The target was a YjbQ family protein.

Target sequence: MKLFSGTFGVRTEAHIELVNVTPDVSRLVVKSGVREGIALVYSPHTTTALIINENESRLLSDLKGAIKDLVPWNKAYEHNLIDDNAPSHVVGAFLGGSVGLPIARGKIELGTWQSIFLVELDGPRSREIEVKIVGE

Starting minibinder sequence: SRKELFEKFAAKVRALAKEGKLDEAQEALVEYAMKIDELEDFINGTAMVLKAFWDEGKLSEEELKKFANTYGFNPNLEELKKQIDAVMEKIEQ

This is the structural model for those sequences.
Amino acid sequence: MKLFSGTFGVRTEAHIELVNVTPDVSRLVVKSGVREGIALVYSPHTTTALIINENESRLLSDLKGAIKDLVPWNKAYEHNLIDDNAPSHVVGAFLGGSVGLPIARGKIELGTWQSIFLVELDGPRSREIEVKIVGE
Amino acid sequence: SRKELFEKFAAKVRALAKEGKLDEAQEALVEYAMKIDELEDFINGTAMVLKAFWDEGKLSEEELKKFANTYGFNPNLEELKKQIDAVMEKIEQ
Repeated sequence: MKLFSGTFGVRTEAHIELVNVTPDVSRLVVKSGVREGIALVYSPHTTTALIINENESRLLSDLKGAIKDLVPWNKAYEHNLIDDNAPSHVVGAFLGGSVGLPIARGKIELGTWQSIFLVELDGPRSREIEVKIVGE
Repeated sequence: SRKELFEKFAAKVRALAKEGKLDEAQEALVEYAMKIDELEDFINGTAMVLKAFWDEGKLSEEELKKFANTYGFNPNLEELKKQIDAVMEKIEQ
């Protein structure tokens, strides 16, 4: 049983942004030498999320629109008394901060139309994403 | 040097693509990626494999799309072609 930990950085460029991090994760799976197992992709940032969806530009535009509609961004939130980003935290909580992926034959097992996205909710920021890999 | 490692890798991949040996080309990519542990080089190496197999035409569309998507390239063939060409142009500068 092998255990591997790696990180990668993402510089986001907009307030709300979806960044395809599949190549970052694939590189770390390759580096891990694990052929059969599980990868956990984890963001320690409470104003981000991780999702799996299709890498298609119109869909990404629609997802950004839906994120902006999930909560009223201009509502009076108590957290905004100290940080001015309560909606970012709320949406992040709804979407989730990690994804788990199978590893088979030394690569991540994604459906042909599945990509891994880091969802920026309070950018632009530098984000560091963690990948934990366990297997054989 | 980085250039020498890439050229050796590229030559190996072109030969494997002529024989349709994707699994062996994937192994070559892994070896290349381990020698230069950087995302840009991983992307460049992946693009080289995709280019070689695209040009030779020995893979089914399904095989090509799956390989592309696994390593972070778009499985839509029109978009994939654009991505491959853009990366290869940068490398050749």

Every structure and outcome described here was computed, and none rests on a binding measurement.

The first step was Asn69Phe, in helix 4 of the binder. Asn69 had packed against target Thr112 and hydrogen-bonded to the backbone of Gly111, Thr112 and Gln114. The modelled interaction became much weaker, and the starting design remained the baseline. The variant could not be placed reliably on the target. A phenyl ring cannot replace those hydrogen bonds and was probably too bulky for a site so close to the target's main chain.

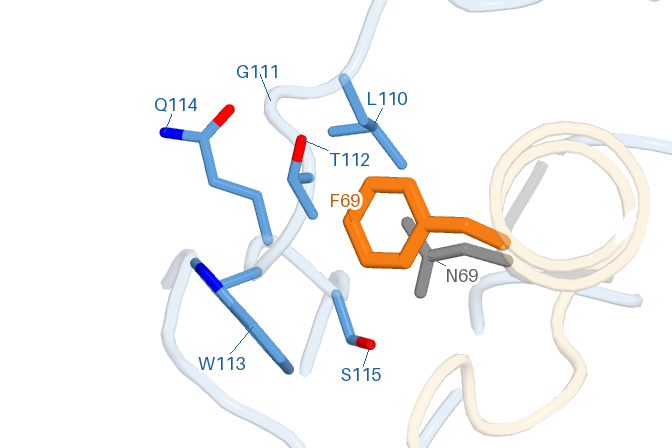
Asn69Phe beside target residues Leu110 to Ser115, with the old side chain in gray, the new one in orange and the target's residues in blue. Only one of the repeated predictions is pictured each time, with dashes for its possible hydrogen bonds; some don't hold up in repeat predictions, and the text doesn't count them.

Step 2, Leu39Ile, altered a helix 3 residue that lay against Pro23, Asp24 and Arg27 of the target. The predicted effect was neutral, and the substitution was not kept. Isoleucine touched the same residues, which suggested that this patch accepted an aliphatic side chain of this size with either branching pattern.

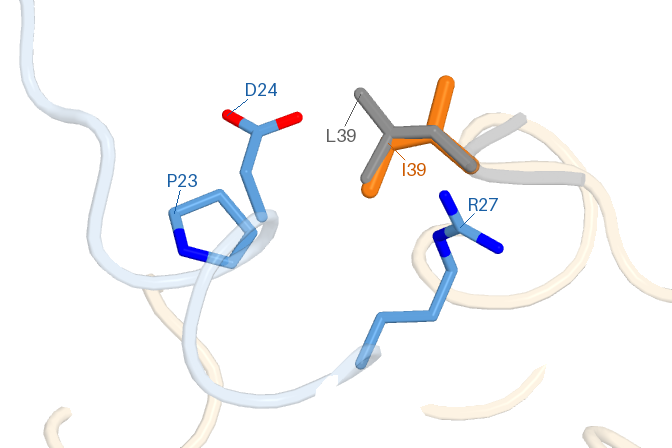
Leu39Ile with target Pro23, Asp24 and Arg27.

In step 3, Val30Phe replaced a helix 2 valine that rested on the target's own Val30. The calculation strongly favored the substitution, and the variant became the baseline. Phenylalanine kept the contact with target Val30 and extended to Gly106. Elsewhere, binder Glu27 gained a salt bridge with target Arg35, while binder Gln26 lost its hydrogen bond to Lys107 and binder Met34 its packing on Lys31. The ring probably covered nonpolar surface that valine could not reach, helped by the open space beside a glycine, although the surrounding rearrangement may also have contributed.

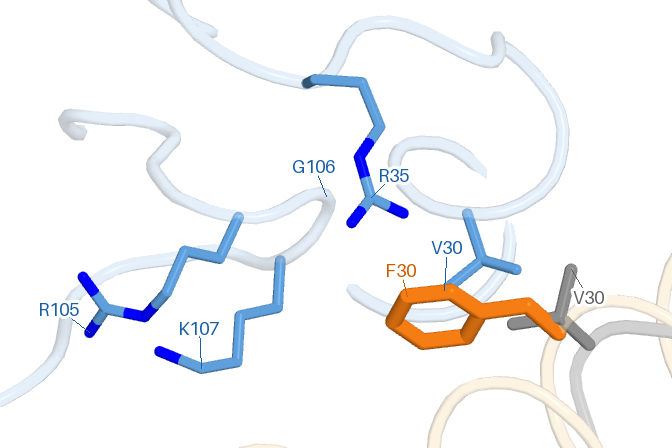
Val30Phe with target Val30, Arg35, Arg105, Gly106 and Lys107.

Step 4 introduced Asn69Ser, at the binder asparagine that hydrogen-bonded to the backbone of target Gly111, Thr112 and Gln114 and packed on Thr112. The modelled interaction grew stronger, and the substitution was carried forward. Serine retained only the packing and backbone hydrogen bond with Thr112, but binder Ile43 now touched target Pro23. Taken with the phenylalanine result, this suggested a tight site suited to a small polar group. The shorter side chain may have let the binder settle more snugly, offsetting the lost bonds.

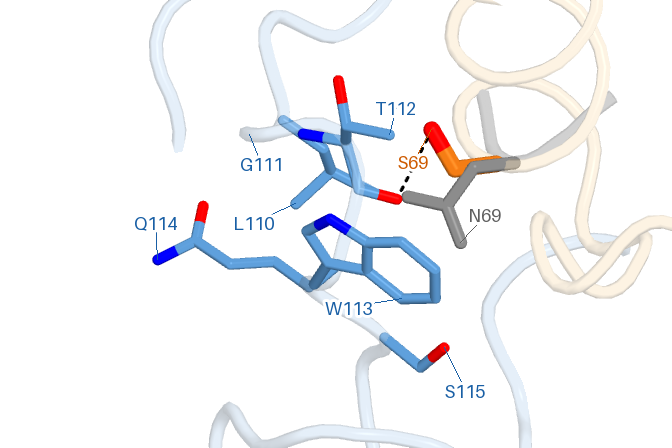
Asn69Ser beside target residues Leu110 to Ser115.

Step 5 was Asp37Tyr, in the binder loop between helices 2 and 3. The aspartate had formed salt bridges with target Arg27 and Lys31 and also packed against Lys31. The predicted effect was strongly negative, so Asp37 stayed. No dependable arrangement of the complex emerged. Tyrosine removed a negative charge facing basic residues and put a large ring into a short loop, and either change could have been responsible.

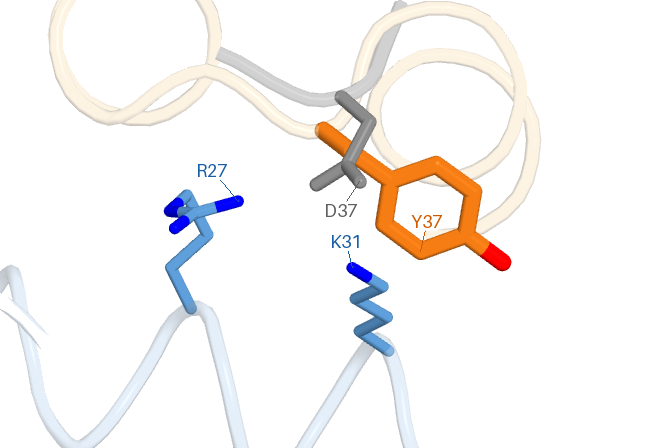
Asp37Tyr laid onto the earlier design's pose, with target Arg27 and Lys31.

Gly72Arg, in step 6, changed a binder loop residue just after helix 4 that only grazed target Asn20, Thr22 and Pro23. It was heavily disfavored by the calculation and was discarded. The binder's position on the target became uncertain. There may have been no room for a long, charged side chain, or the loop may have needed a backbone conformation that only glycine adopts easily.

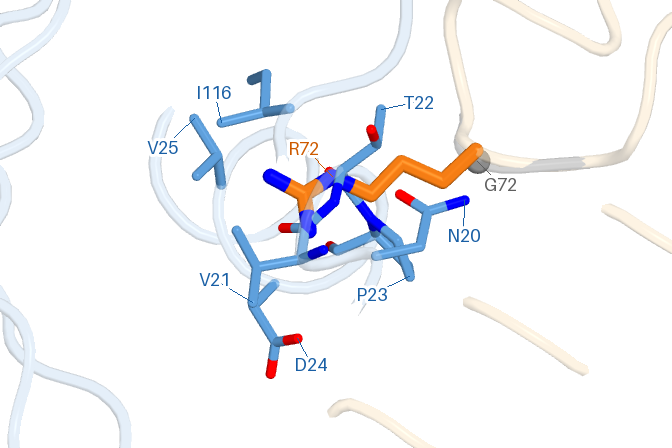
Gly72Arg laid onto the earlier design's pose, with target residues Asn20 to Val25 and Ile116.

Step 7 made the substitution Lys66Arg in helix 4, where the lysine had only marginal contact with target Leu110 and Thr112. The modelled interaction was essentially unchanged, and the baseline was retained. Arginine formed a salt bridge with Glu109, hydrogen-bonded to the Leu110 backbone and packed on Thr112, which binder Lys65 now touched as well. These additions brought no net benefit, perhaps because the new polar contacts only repaid the cost of displacing water and ordering a flexible side chain.

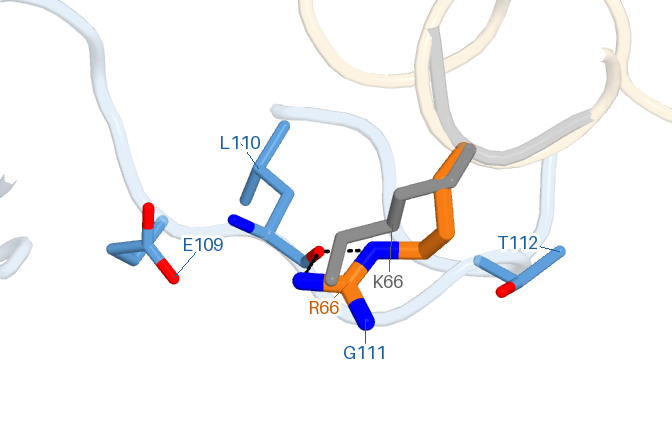
Lys66Arg beside target residues Glu109 to Thr112.

In step 8, Gly72Ala added a methyl group to the binder glycine that lay at the edge of contact with target Asn20, Thr22 and Pro23. The modelled interaction weakened sharply, and glycine was kept. As with arginine, no well-defined complex was obtained. Because even a small, neutral side chain had this effect, the likely requirement was for glycine itself, either for its backbone freedom or for the close approach it permits.

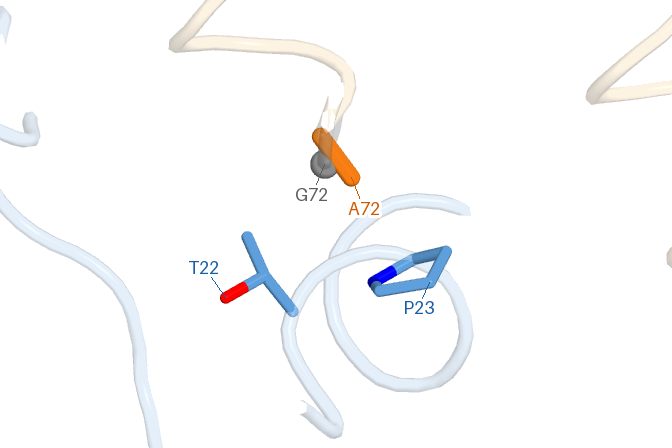
Gly72Ala with target Thr22 and Pro23.

Step 9, Tyr71His, concerned the end of helix 4, where the tyrosine lightly brushed target Thr22, Pro23, Ser26, Val30 and Lys107. The calculation strongly disfavored it, leaving the baseline as it was. Histidine made a hydrogen bond to target Ser26, while the backbone of binder Thr70 lost its bond to that same residue. The smaller, more polar ring thus appeared to trade away an existing interaction, and it may have filled the space less well than tyrosine.

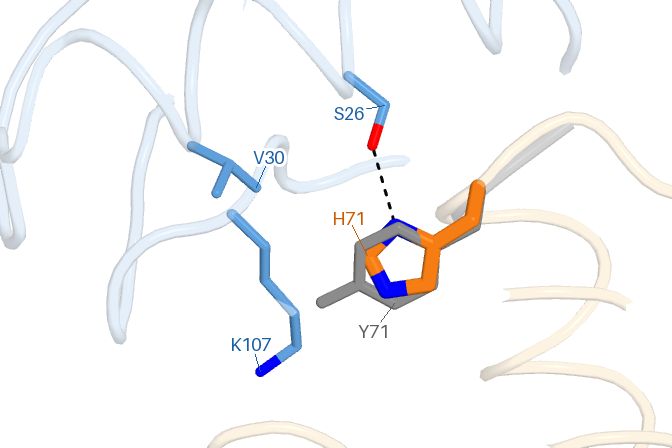
Tyr71His with target Ser26, Val30 and Lys107.

Step 10 was Asn76Val, at a binder loop position that made only glancing contact with target Trp113. The predicted effect was large and negative, and the substitution was dropped. The variant had no reliable docking position. So faint an original contact did not explain the result. Asparagine often supports turns that a β-branched valine fits poorly, so a change in loop shape was one possibility.

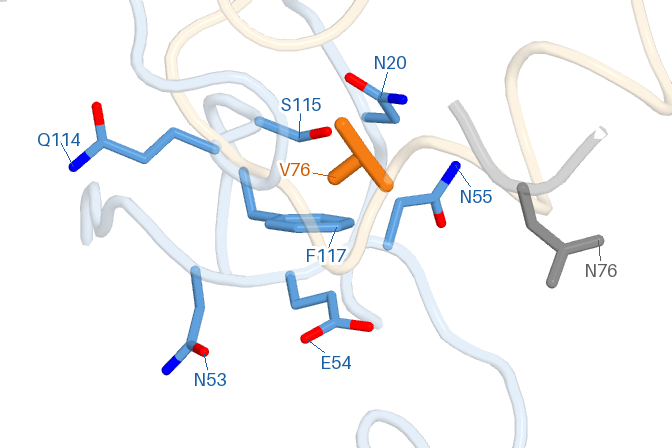
Asn76Val laid onto the earlier design's pose, with target Asn20, Asn53 to Asn55, Gln114, Ser115 and Phe117.

Thr70Gly followed in step 11. This helix 4 threonine had packed on target Lys107 and hydrogen-bonded through its backbone to target Ser26. The modelled interaction became weaker, so threonine was retained. The backbone bond survived, but the packing at position 70 disappeared, and binder Tyr71 lay against Lys107 instead. That contact apparently did not compensate for the missing side chain, and glycine may also have loosened the helix.

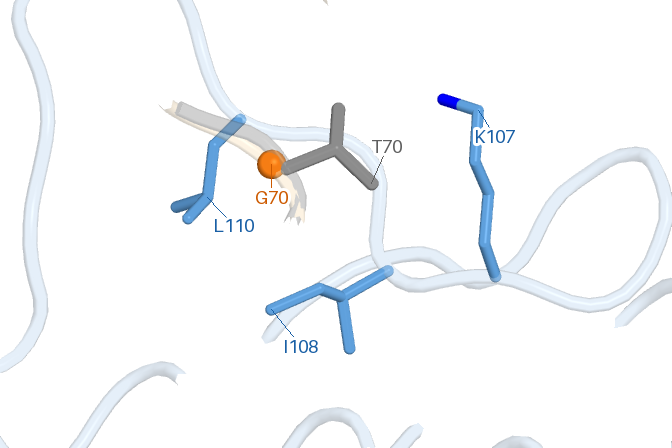
Thr70Gly with target Lys107, Ile108 and Leu110.

Step 12 introduced Gln26Glu in helix 2, where the binder's glutamine packed against target Lys107. The predicted effect was positive, and this variant became the baseline. Glutamate preserved the packing and added a salt bridge to Lys107. Further along the binder, the backbones of Ala33 and Ile36 gained hydrogen bonds to target Lys31, while Asp37 lost its salt bridges with Arg27 and Lys31 and its packing on Lys31. Placing a negative charge beside the lysine with almost no change in shape was the likely source of the gain. Since the design improved without the Asp37 salt bridges, their loss alone seemed unlikely to explain the earlier tyrosine result.

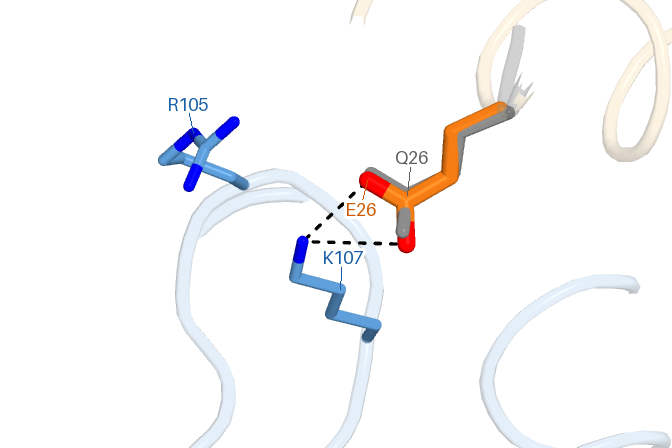
Gln26Glu with target Arg105 and Lys107.

In step 13, Asn74Ser shortened a binder loop residue that hydrogen-bonded to the backbone of target Asn55. The calculation showed no clear preference, and the substitution was not adopted. Serine made no persistent contact with the target, which implied that the original hydrogen bond had contributed little.

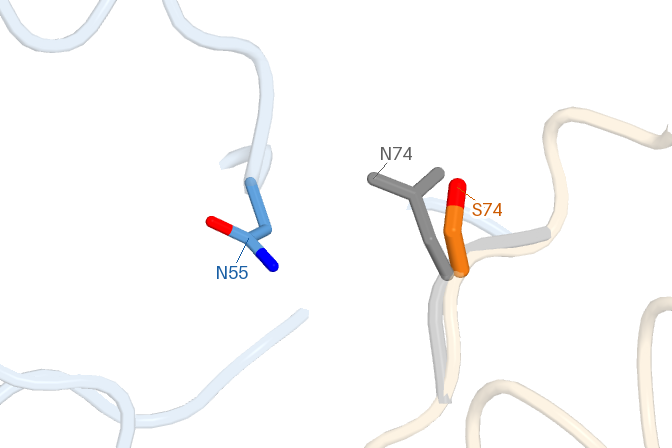
Asn74Ser with target Asn55.

Step 14, Lys66Glu, reversed the charge of a helix 4 residue that, in the current baseline, hydrogen-bonded to the backbone of target Leu110. The predicted effect was again neutral, and lysine stayed. Glutamate lost that bond and merely skimmed Thr112. With arginine and glutamate both performing much like lysine, charge at position 66 appeared to matter little, despite the nearby target Glu109.

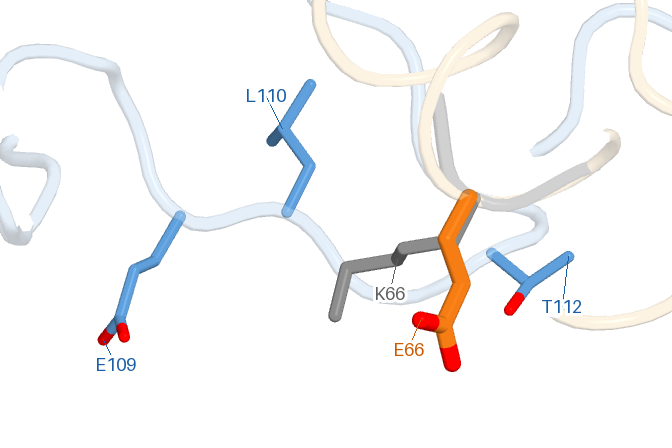
Lys66Glu with target Glu109, Leu110 and Thr112.

Step 15 was Ile36Ser, at a binder loop residue whose backbone hydrogen-bonded to target Lys31. The modelled interaction stayed about the same, and the baseline did not change. Serine kept the bond, as expected for a contact made by the main chain. Binder Asp37 regained its salt bridge with Lys31, and binder Ile43 lost its packing on Pro23. The side chain at position 36 seemed to play little direct part in the interface.

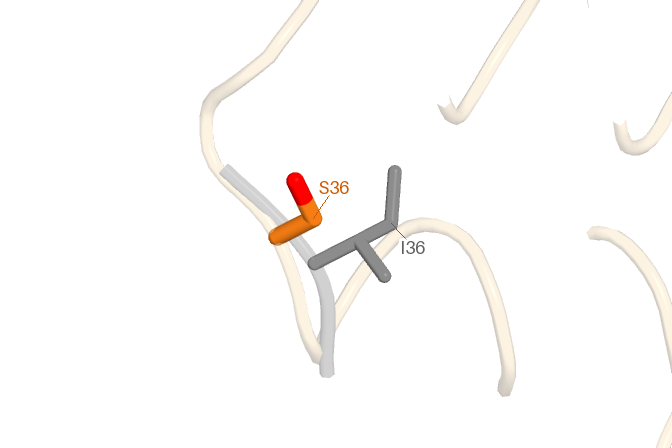
Ile36Ser, with no target residue close enough to be drawn.

In step 16, Tyr71Trp enlarged the helix 4 ring that by then packed against target Lys107. The modelled interaction became far weaker, and the substitution was rejected. Tryptophan packed on target Ser26 and Val30 as well as Lys107, and binder Asp37 formed a salt bridge with Lys31, so the contacts did not account for the decline. As both a smaller and a larger ring had fared badly, the site probably depended on the particular shape or hydroxyl group of tyrosine.

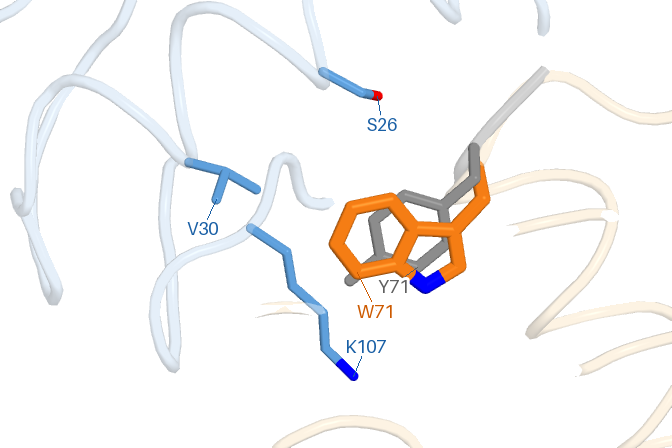
Tyr71Trp with target Ser26, Val30 and Lys107.

The best design overall was the baseline established in step 12, carrying Gln26Glu, Val30Phe and Asn69Ser. Its modelled interaction was much stronger than that of the starting design, and its interface was predicted with confidence.

Final minibinder sequence: SRKELFEKFAAKVRALAKEGKLDEAEEALFEYAMKIDELEDFINGTAMVLKAFWDEGKLSEEELKKFASTYGFNPNLEELKKQIDAVMEKIEQ

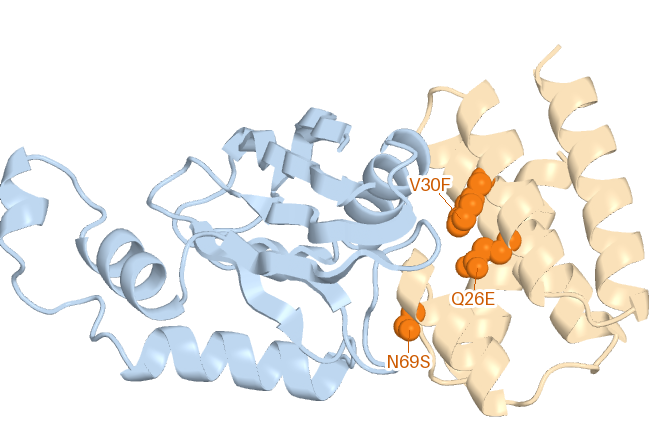
The whole final complex, with the target in pale blue, the binder in pale orange and the side chains that differ from the start as orange spheres.

Overall, the predictions favored a binder that covered the target helix spanning Pro23 to Lys31 with nonpolar side chains and met the neighboring basic residues with acidic ones. Phenylalanine at binder position 30, over target Val30 and Gly106, gave the largest gain. Leucine or isoleucine served at position 39, alongside the untested Met34, Phe42 and Ile43. Glutamate was preferred at position 26, opposite target Lys107, and in the final model binder Asp23 and Glu27 paired with target Arg105 and Arg35, respectively. Around helix 4, the calculation favored a small polar serine at 69 against target Thr112, threonine at 70 and tyrosine at 71 against Lys107, and glycine at 72.

The changes to avoid, on these predictions, were a bulky ring at binder position 69 or 37, removal of the side chain at 70, histidine or tryptophan at 71, even a small side chain at 72, and valine at 76. Positions 36, 66 and 74 tolerated the substitutions tried. Additional contacts did not by themselves strengthen the modelled interaction, and several residues that had scarcely touched the target were among the most sensitive to replacement.